# A helical minibinder against a DUF427 protein

An aromatic ring, the side chain of a loop phenylalanine, marked the binding site on the target, a DUF427 domain-containing protein from Alphaproteobacteria. Two helices of a 68-residue minibinder converged on it. All structures and binding outcomes described here came from computation, and none was measured.

Target sequence: MCVAIGAAPGDIGCNSDHTLQGARPMTDLSLTPSPKTVTATVGGEVIAESTKAQILKEGAYAPMYYFPKADVRMDALAPTEKSTLCPHKGTASYWTVNAGGRTAENAAWAYETPPAGLEAMAGHIAFYPFVVKFEEK

Starting binder: EEEEEEEEENEELVELMYEWILRQLRRRGRRPRMSRRRMLRRLRRGLREHSDHPHGPVRVAERVLRMQ

Folding the sequences together gives this model.
């Protein structure tokens, strides 16, 4: 059942809560490539810039950028021993972010062995928006 | 108490979440409806409950922001 009237695609990127129905399960996941270059900065220092960032949409959560490791300044990241398991995405490994005069423990993560259907997440890093500012170009 | 010690290990993240919330409120022309101390306490409690998922801190911060 579609209750939307005037289905105008007026939103920036049209990727914020682009849902057909509001009743879908919270495990609904999608990855789509960003059509634009995305930069990630900390205190004015660029720590990632990619034309191939992926956008993860997960239920009602705000979209999250995932950057290929090749496009991330790994020298700004220090691996930690934190590890968490998501039944739907696999095991997340974490890094502390040291850049722009800031240190934020466990503020970056990656899923090293994502399940089938989420293979595009492999080798990609996401960051907390509290620490990292994202801009599209 | 033990909970307070664990929360201090996450103190840097809690401060960043708080600053982010204030920044969001300023951009929307709003002021916080609770004191800094009360907001930090809510953020620490939320982190304790959601520390096992990378999106947990984001969810906690968004929830507290919505309470404003």
């Amino acid at each position: 059942m579609c209750v939307a009237i005037g289905a105008a695609p007026g939103d920036i990127g049209c990727n914020s809560d682009h849902t057909l129905q509001g009743a879908r399960p919270m495990t609904d996941l999608s990855l789509t490539p960003s059509p634009k270059t995305v930069t990630a900065t900390v205190g004015g220092e660029v720590i990632a810039e990619s034309t191939k960032a992926q956008i993860l949409k997960e239920g009602a959560y705000a979209p999250m950028y995932y950057f290929p490791k090749a496009d991330v300044r790994m020298d700004a990241l220090a691996p930690t021993e934190k590890s968490t398991l998501c039944p739907h995405k696999g095991t997340a490994s974490y890094w502390t972010v040291n850049a722009g005069g800031r240190t934020a423990e466990n503020a970056a993560w990656a899923y090293e062995t994502p399940p089938a259907g989420l293979e595009a997440m492999a080798g990609h890093i996401a960051f907390y928006p509290f620490v990292v500012k994202f801009e599209e170009k | 108490e033990e909970e307070e010690e664990e929360e201090e290990e996450n103190e840097e993240l809690v401060e960043l979440m708080y600053e982010w919330i204030l920044r969001q409120l300023r951009r929307r022309g709003r002021r916080p409806r609770m004191s800094r101390r009360r907001m930090l306490r809510r953020l620490r409690r939320g982190l304790r409950e959601h520390s096992d998922h990378p999106h947990g801190p984001v969810r906690v911060a968004e929830r507290v922001l919505r309470m404003q």

That ring, target Phe130, met Leu13, Met17 and Trp20 of the binder's first helix and Pro57, Val58 and Ala61 of its third. Nearby, binder Pro54 and His55 rested against target Trp109. Every mutation below was made in the binder, and each mutant was compared with the baseline, the best design up to that point.

## The periphery and the loop before the third helix

The first mutant, p.Glu49Arg + p.Arg63Glu, reversed charges on the second and third helices, where neither residue had a lasting contact with the target. It was superior by the score and became the baseline. The new side chains also stayed clear of the target, so contacts did not explain the gain.

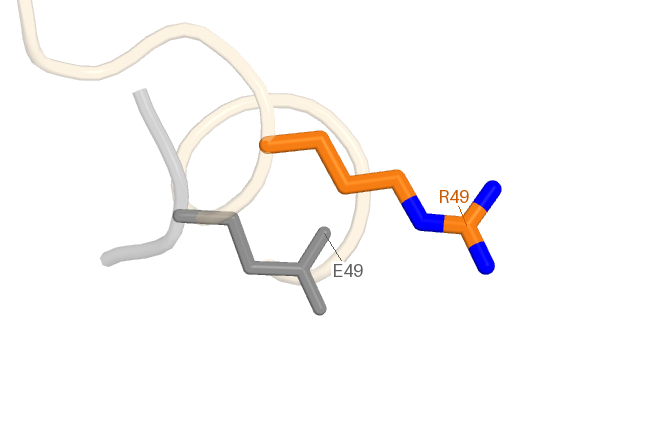
The site of p.Glu49Arg, with the old side chain gray and the new one orange; target residues, blue in close-ups, were too distant to be drawn. Only one of the repeated predictions is pictured each time, with dashes for its possible hydrogen bonds; a bond that most other predictions lack is treated as absent in the text.

Next came p.Arg23Asn + p.Asp52Ser + p.His53Tyr + p.His55Met. Arg23 had hydrogen-bonded to the backbone of target Phe130, and Asp52 had grazed target Thr84 and Leu85. His53 had bonded to target Glu58 and Lys89 while leaning on Tyr61. His55 had lain against target Tyr61, Met64 and Trp109, with a hydrogen bond to Tyr66.

Predicted binding was essentially unchanged, and the baseline stood. Those hydrogen bonds disappeared, but Met55 preserved the packing, and binder Glu12 and Leu16 settled against target Thr103 and Arg102, respectively. New packing may have offset the polar losses.

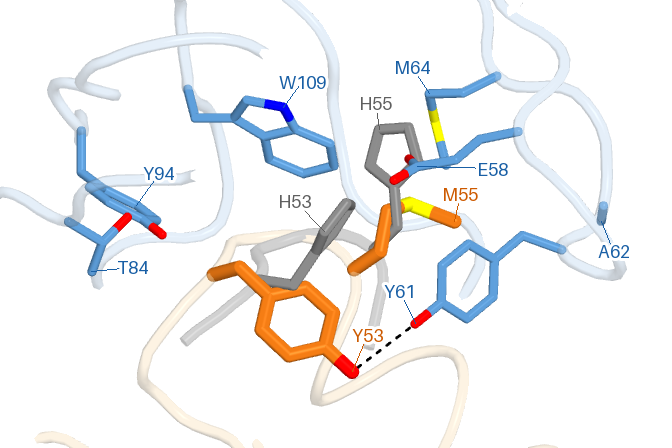
Mutations p.His55Met + p.His53Tyr near target Glu58, Tyr61, Met64, Thr84, Tyr94 and Trp109.

In p.Leu16Phe + p.Asp52Glu, both original residues had made only glancing contact, Leu16 from the first helix with target Phe130 and Asp52 with target Thr84 and Leu85. The mutant was predicted to bind worse and was dropped. Phe16 reached target Arg102, Ala104 and Val131, but binder Arg23 lost its hydrogen bond and binder Val58 left target Tyr128. Accommodating the larger side chains may have shifted the helices.

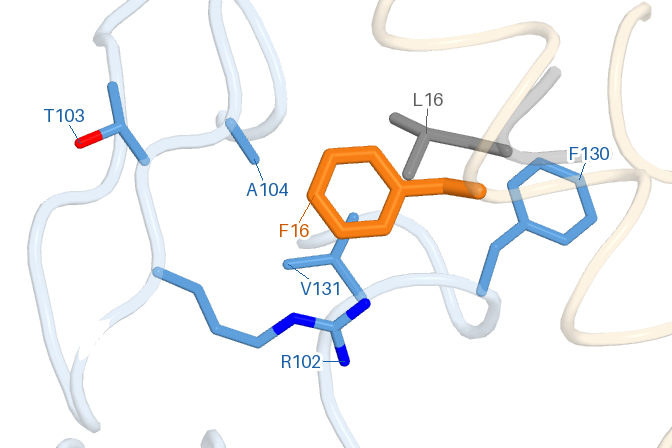
Mutation p.Leu16Phe beside target Arg102, Ala104, Phe130 and Val131.

The pair p.Arg23Val + p.Arg59Val shortened two arginines, the first bonded to the target's Phe130 backbone and the second, on the third helix, lying against target Tyr61. A predicted loss left the baseline in place. Val59 still met Tyr61, but Val23 made no steady contact, binder His55 lost its hold on target Tyr66 and Trp109, and binder Arg27 approached the like-charged target Lys133. Since losing the Arg23 bond had been tolerated earlier, these indirect changes seemed the likelier cause.

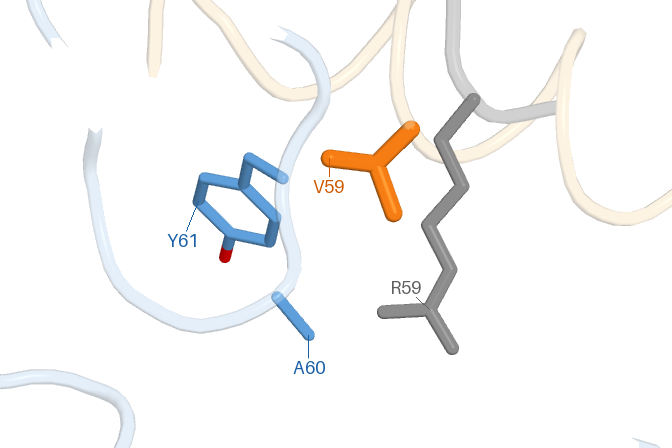
Mutation p.Arg59Val with target Ala60 and Tyr61.

On the first helix, p.Glu9Gln neutralized a residue with no stable partner on the target. The mutant was level with the baseline by the score and was not kept. Gln9 formed a hydrogen bond to target Glu105, perhaps worth little at an edge where water could compete.

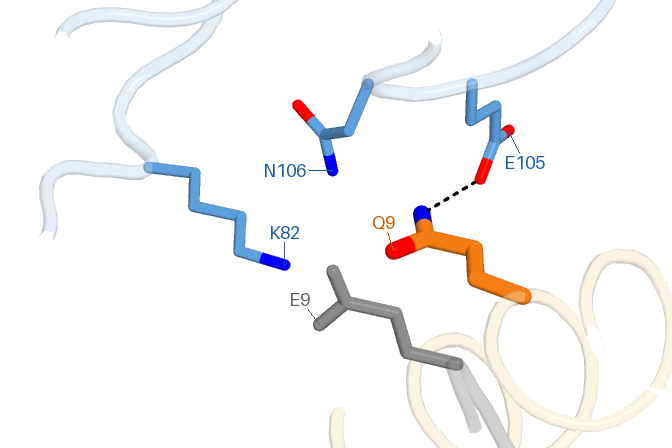
Mutation p.Glu9Gln near target Lys82, Glu105 and Asn106.

## The aromatic surface from Trp109 to Phe130

The mutant p.Met17Lys + p.His50Ile + p.Asp52Leu + p.His55Ile spanned the site. Met17 had covered target Phe130, and loop residues His50 and Asp52 had skimmed target Tyr61 and the Thr84–Leu85 strand, respectively. His55 had sat among target Tyr61, Met64, Tyr66 and Trp109.

The predicted loss was large, and the mutant was discarded. No reliable bound arrangement emerged. A charge against Phe130 or a branched side chain at binder position 55 could have been responsible, but the mutations could not be judged separately.

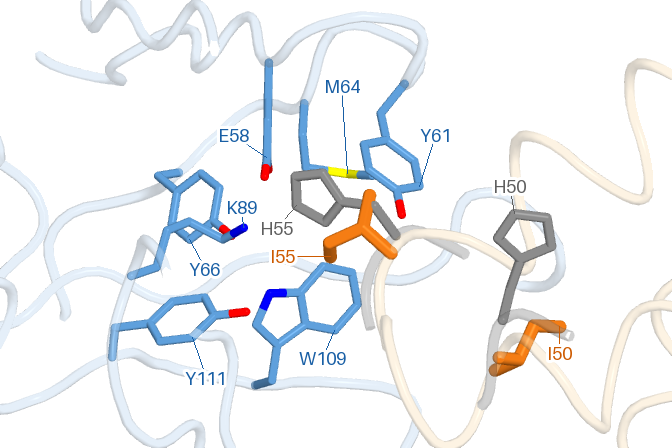
Mutations p.His55Ile + p.His50Ile, laid onto the earlier design's pose, with target Tyr61, Met64, Tyr66 and Trp109.

On its own, p.His55Met replaced the imidazole that had touched target Tyr61, Met64 and Trp109 and bonded to Tyr66. It was predicted to bind about equally well, so histidine stayed. Methionine gave up the hydrogen bond but kept the packing and added target Ala62, suggesting that a flexible nonpolar chain could compensate by filling the space.

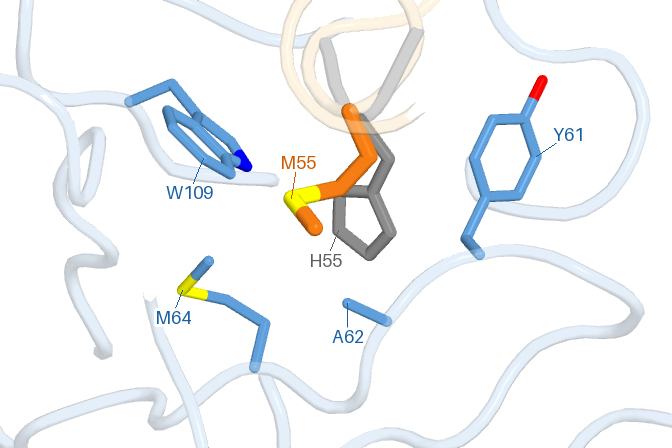
Mutation p.His55Met, with the old binder laid onto the new pose, among target Tyr61, Ala62, Met64 and Trp109.

Further along the third helix, p.Pro57Ala removed a proline that had rested on target Tyr128 and Phe130. This brought a predicted gain and was carried forward. Ala57 touched the same rings, and binder Pro54 now packed against Tyr128 as well. Alanine, small and well suited to helices, probably let this turn sit more snugly.

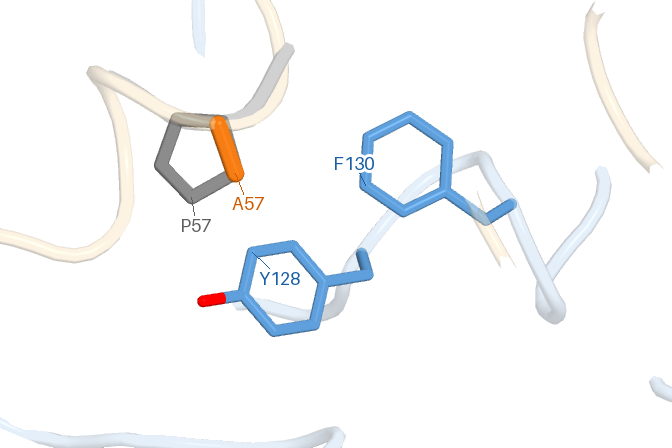
Mutation p.Pro57Ala, with the old binder laid onto the new pose, against target Tyr128 and Phe130.

## The polar borders at Glu105 and Lys89

With p.Glu9Trp, a large indole replaced a glutamate that still lacked a steady target contact. The mutant was inferior by the score and was set aside. Trp9 only brushed target Asn106, so it probably left a hydrophobic surface exposed in polar surroundings.

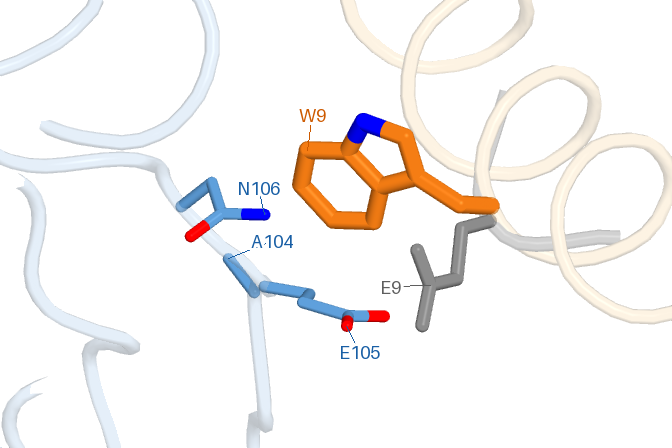
Mutation p.Glu9Trp, with the old binder laid onto the new pose, near target Ala104, Glu105 and Asn106.

The loop mutation p.His53Asp changed a residue that, in this baseline, lay against target Tyr61 and Cys86. The mutant was predicted to bind better and became the baseline. Asp53 formed a salt bridge with target Lys89 and a hydrogen bond to target Tyr111, while binder Glu9 gained a salt bridge with target Lys82 and a hydrogen bond to target Asn106. These attractions apparently outweighed the repulsion between Asp53 and target Glu58.

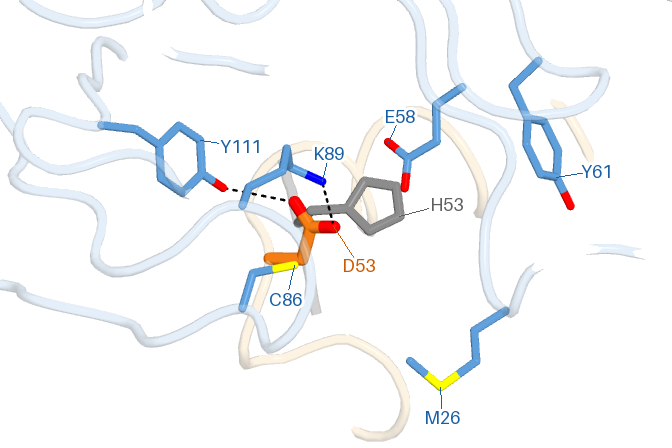
Mutation p.His53Asp among target Glu58, Tyr61, Cys86, Lys89 and Tyr111.

In p.Glu4Ser + p.Glu5Asn + p.Glu12Gln + p.Ser51Pro, the first helix shed three acids and the loop acquired a proline. Glu4 and Glu5 had made no lasting contact, Glu12 had sat near the like-charged target Glu105, and Ser51 had grazed target Thr84.

The combination was superior by the score, and all four mutations were retained. Gln12 hydrogen-bonded to the backbone of target Thr103 and Glu105. The other new residues added no contacts, and binder His55 lost a hydrogen bond to target Glu58. Trading repulsion for backbone recognition at position 12 was a plausible explanation, although no mutant isolated it.

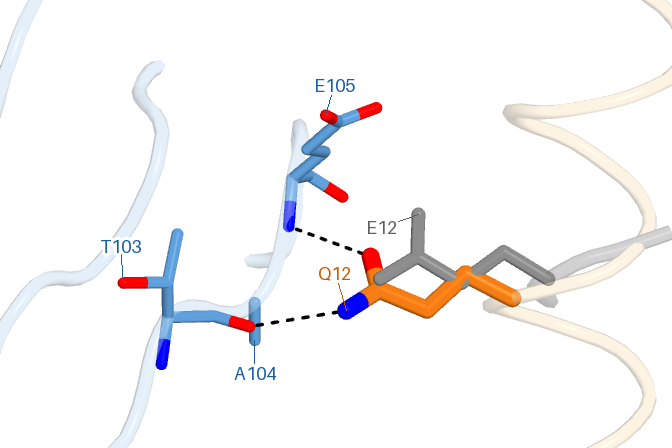
Mutation p.Glu12Gln alongside target Thr103, Ala104 and Glu105.

## The start of the third helix

The mutant p.Leu13Phe + p.His55Asn altered two packing residues. Leu13 had touched target Tyr128 and Phe130, while His55 by now nestled among target Leu56, Met64, Tyr66 and Trp109, hydrogen-bonded to Tyr66. The result was a predicted loss, and neither mutation was kept.

Phe13 retained both aromatic partners, but Asn55 made only faint contacts. Binder Trp20 gained target Pro129, whereas binder Ala57 left target Tyr128. Target Glu105 lost its bond to binder Gln12 and lay close to the like-charged binder Glu9. Asparagine was probably too short and polar to fill the space as histidine or methionine had, though Phe13 may have contributed.

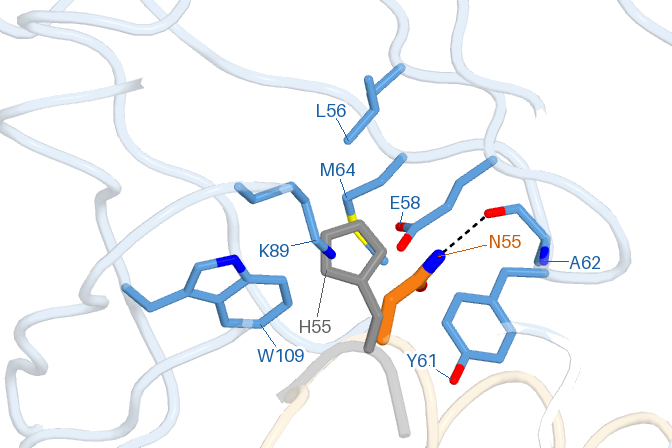
Mutation p.His55Asn with target Leu56, Glu58, Tyr61, Met64 and Trp109.

The mutation p.Pro54Ala removed a ring that had been seated against target Tyr94, Trp109 and Tyr128. It was predicted to bind worse, so proline remained. Ala54 still met Tyr94 and Trp109, but a backbone hydrogen bond replaced the packing with Tyr128. Proline likely filled this aromatic corner more fully while stiffening the start of the helix.

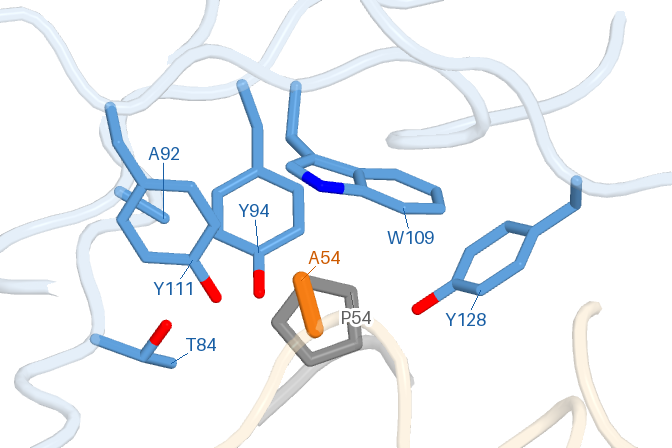
Mutation p.Pro54Ala among target Tyr94, Trp109, Tyr111 and Tyr128.

Both contact helices changed in p.Glu9Phe + p.Leu16Ile + p.His55Tyr + p.Arg59Glu. Glu9 had engaged target Lys82 and Asn106, and Leu16 had skimmed target Arg102, Ala104 and Phe130. His55 had occupied the hollow by target Tyr66 and Trp109, and Arg59 had leaned on target Tyr61.

The mutant was far inferior by the score and was abandoned, with no dependable placement on the target. Crowding by Tyr55, loss of the Glu9 salt bridge and the charge reversal at position 59 were all possible causes.

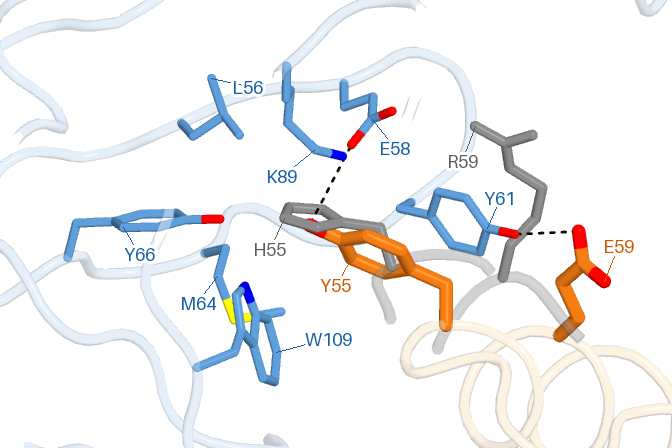
Mutations p.His55Tyr + p.Arg59Glu near target Glu58, Tyr61, Met64, Tyr66 and Trp109.

## The helix flanks and the Tyr94 corner

Near the binder's C terminus, p.Arg66Lys exchanged a basic residue that had no regular target contact. Predicted binding held steady, and the baseline was retained. Lys66 found no partner either, as might be expected of a conservative change away from the interface.

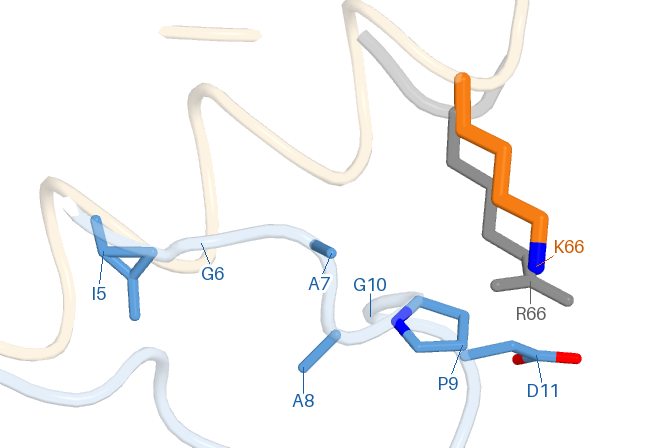
Mutation p.Arg66Lys with the target segment from Ile5 to Asp11.

The mutation p.Leu16Arg placed a charge where leucine had lightly touched target Arg102, Ala104 and Phe130. It was comparable by the score and was not adopted. Arg16 lay against target Ala104 and bonded to the Thr103 backbone, but binder Gln12 lost its bonds to target Thr103 and Glu105. The two binder side chains appeared to compete for one stretch of backbone.

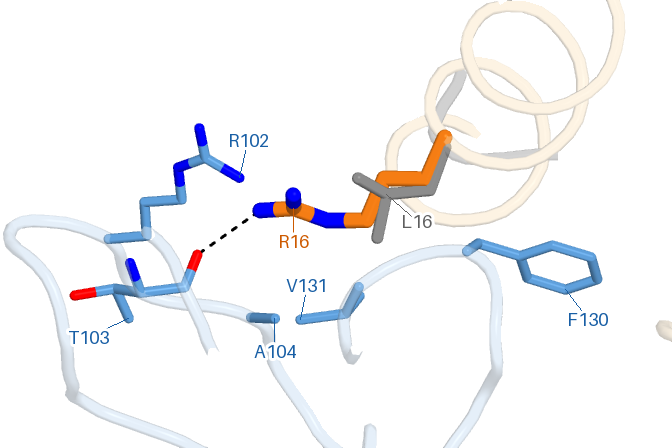
Mutation p.Leu16Arg beside target Arg102, Thr103, Ala104 and Phe130.

In p.Gln12Leu + p.Pro54Trp, the binder gave up the amide bonded to target Thr103 and Glu105 and the proline set against target Tyr94, Trp109 and Tyr128. It was predicted to bind far worse and was rejected. No convincing complex was obtained. Leucine could not make the amide's hydrogen bonds, and tryptophan probably overfilled the corner, but their shares of the loss remained unknown.

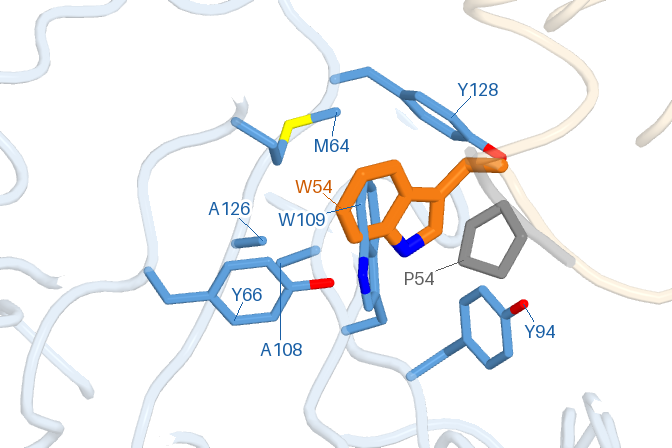
Mutation p.Pro54Trp, laid onto the earlier design's pose, among target Met64, Tyr66, Tyr94, Trp109 and Tyr128.

## The interface as a whole

The best design carried p.Glu4Ser + p.Glu5Asn + p.Glu12Gln + p.Glu49Arg + p.Ser51Pro + p.His53Asp + p.Pro57Ala + p.Arg63Glu. It was far superior to the starting binder by the score, and its interface was predicted with confidence.

Final binder: EEESNEEEENEQLVELMYEWILRQLRRRGRRPRMSRRRMLRRLRRGLRRHPDDPHGAVRVAEEVLRMQ

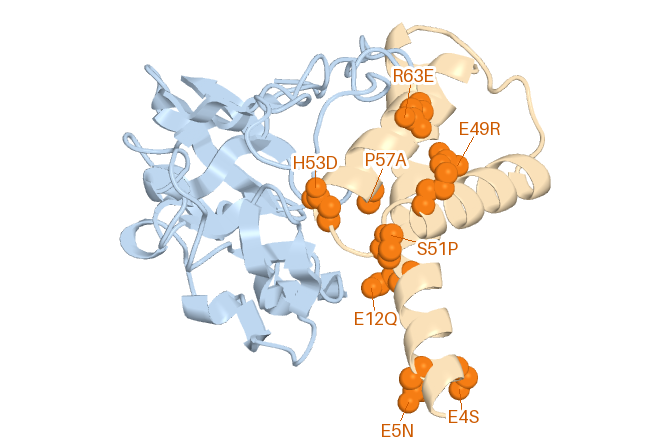
The whole final complex, with the target pale blue, the binder pale orange and the side chains that differed from the start as orange spheres.

The predictions favored a nonpolar cradle for target Phe130 and neighboring Tyr128, built from binder Leu13, Met17, Trp20, Ala57, Val58 and Ala61. Of these positions only 57 was varied alone, and there alanine was preferred to proline. Around target Trp109, they favored proline at binder position 54 and histidine, or about equally methionine, at 55. At the polar borders they favored aspartate at 53, facing target Lys89, and a polar residue at 9. A neutral amide at 12, within reach of the target backbone, had support only in combination.

The changes to avoid were shrinking Pro54 and putting a bulky aromatic at position 9. More tentatively, because they came with other mutations, the predictions also disfavored a large ring at 16 or 54, a charge at 17, and a short, branched or oversized side chain at 55. Added contacts at the rim brought no predicted gain when they displaced existing ones.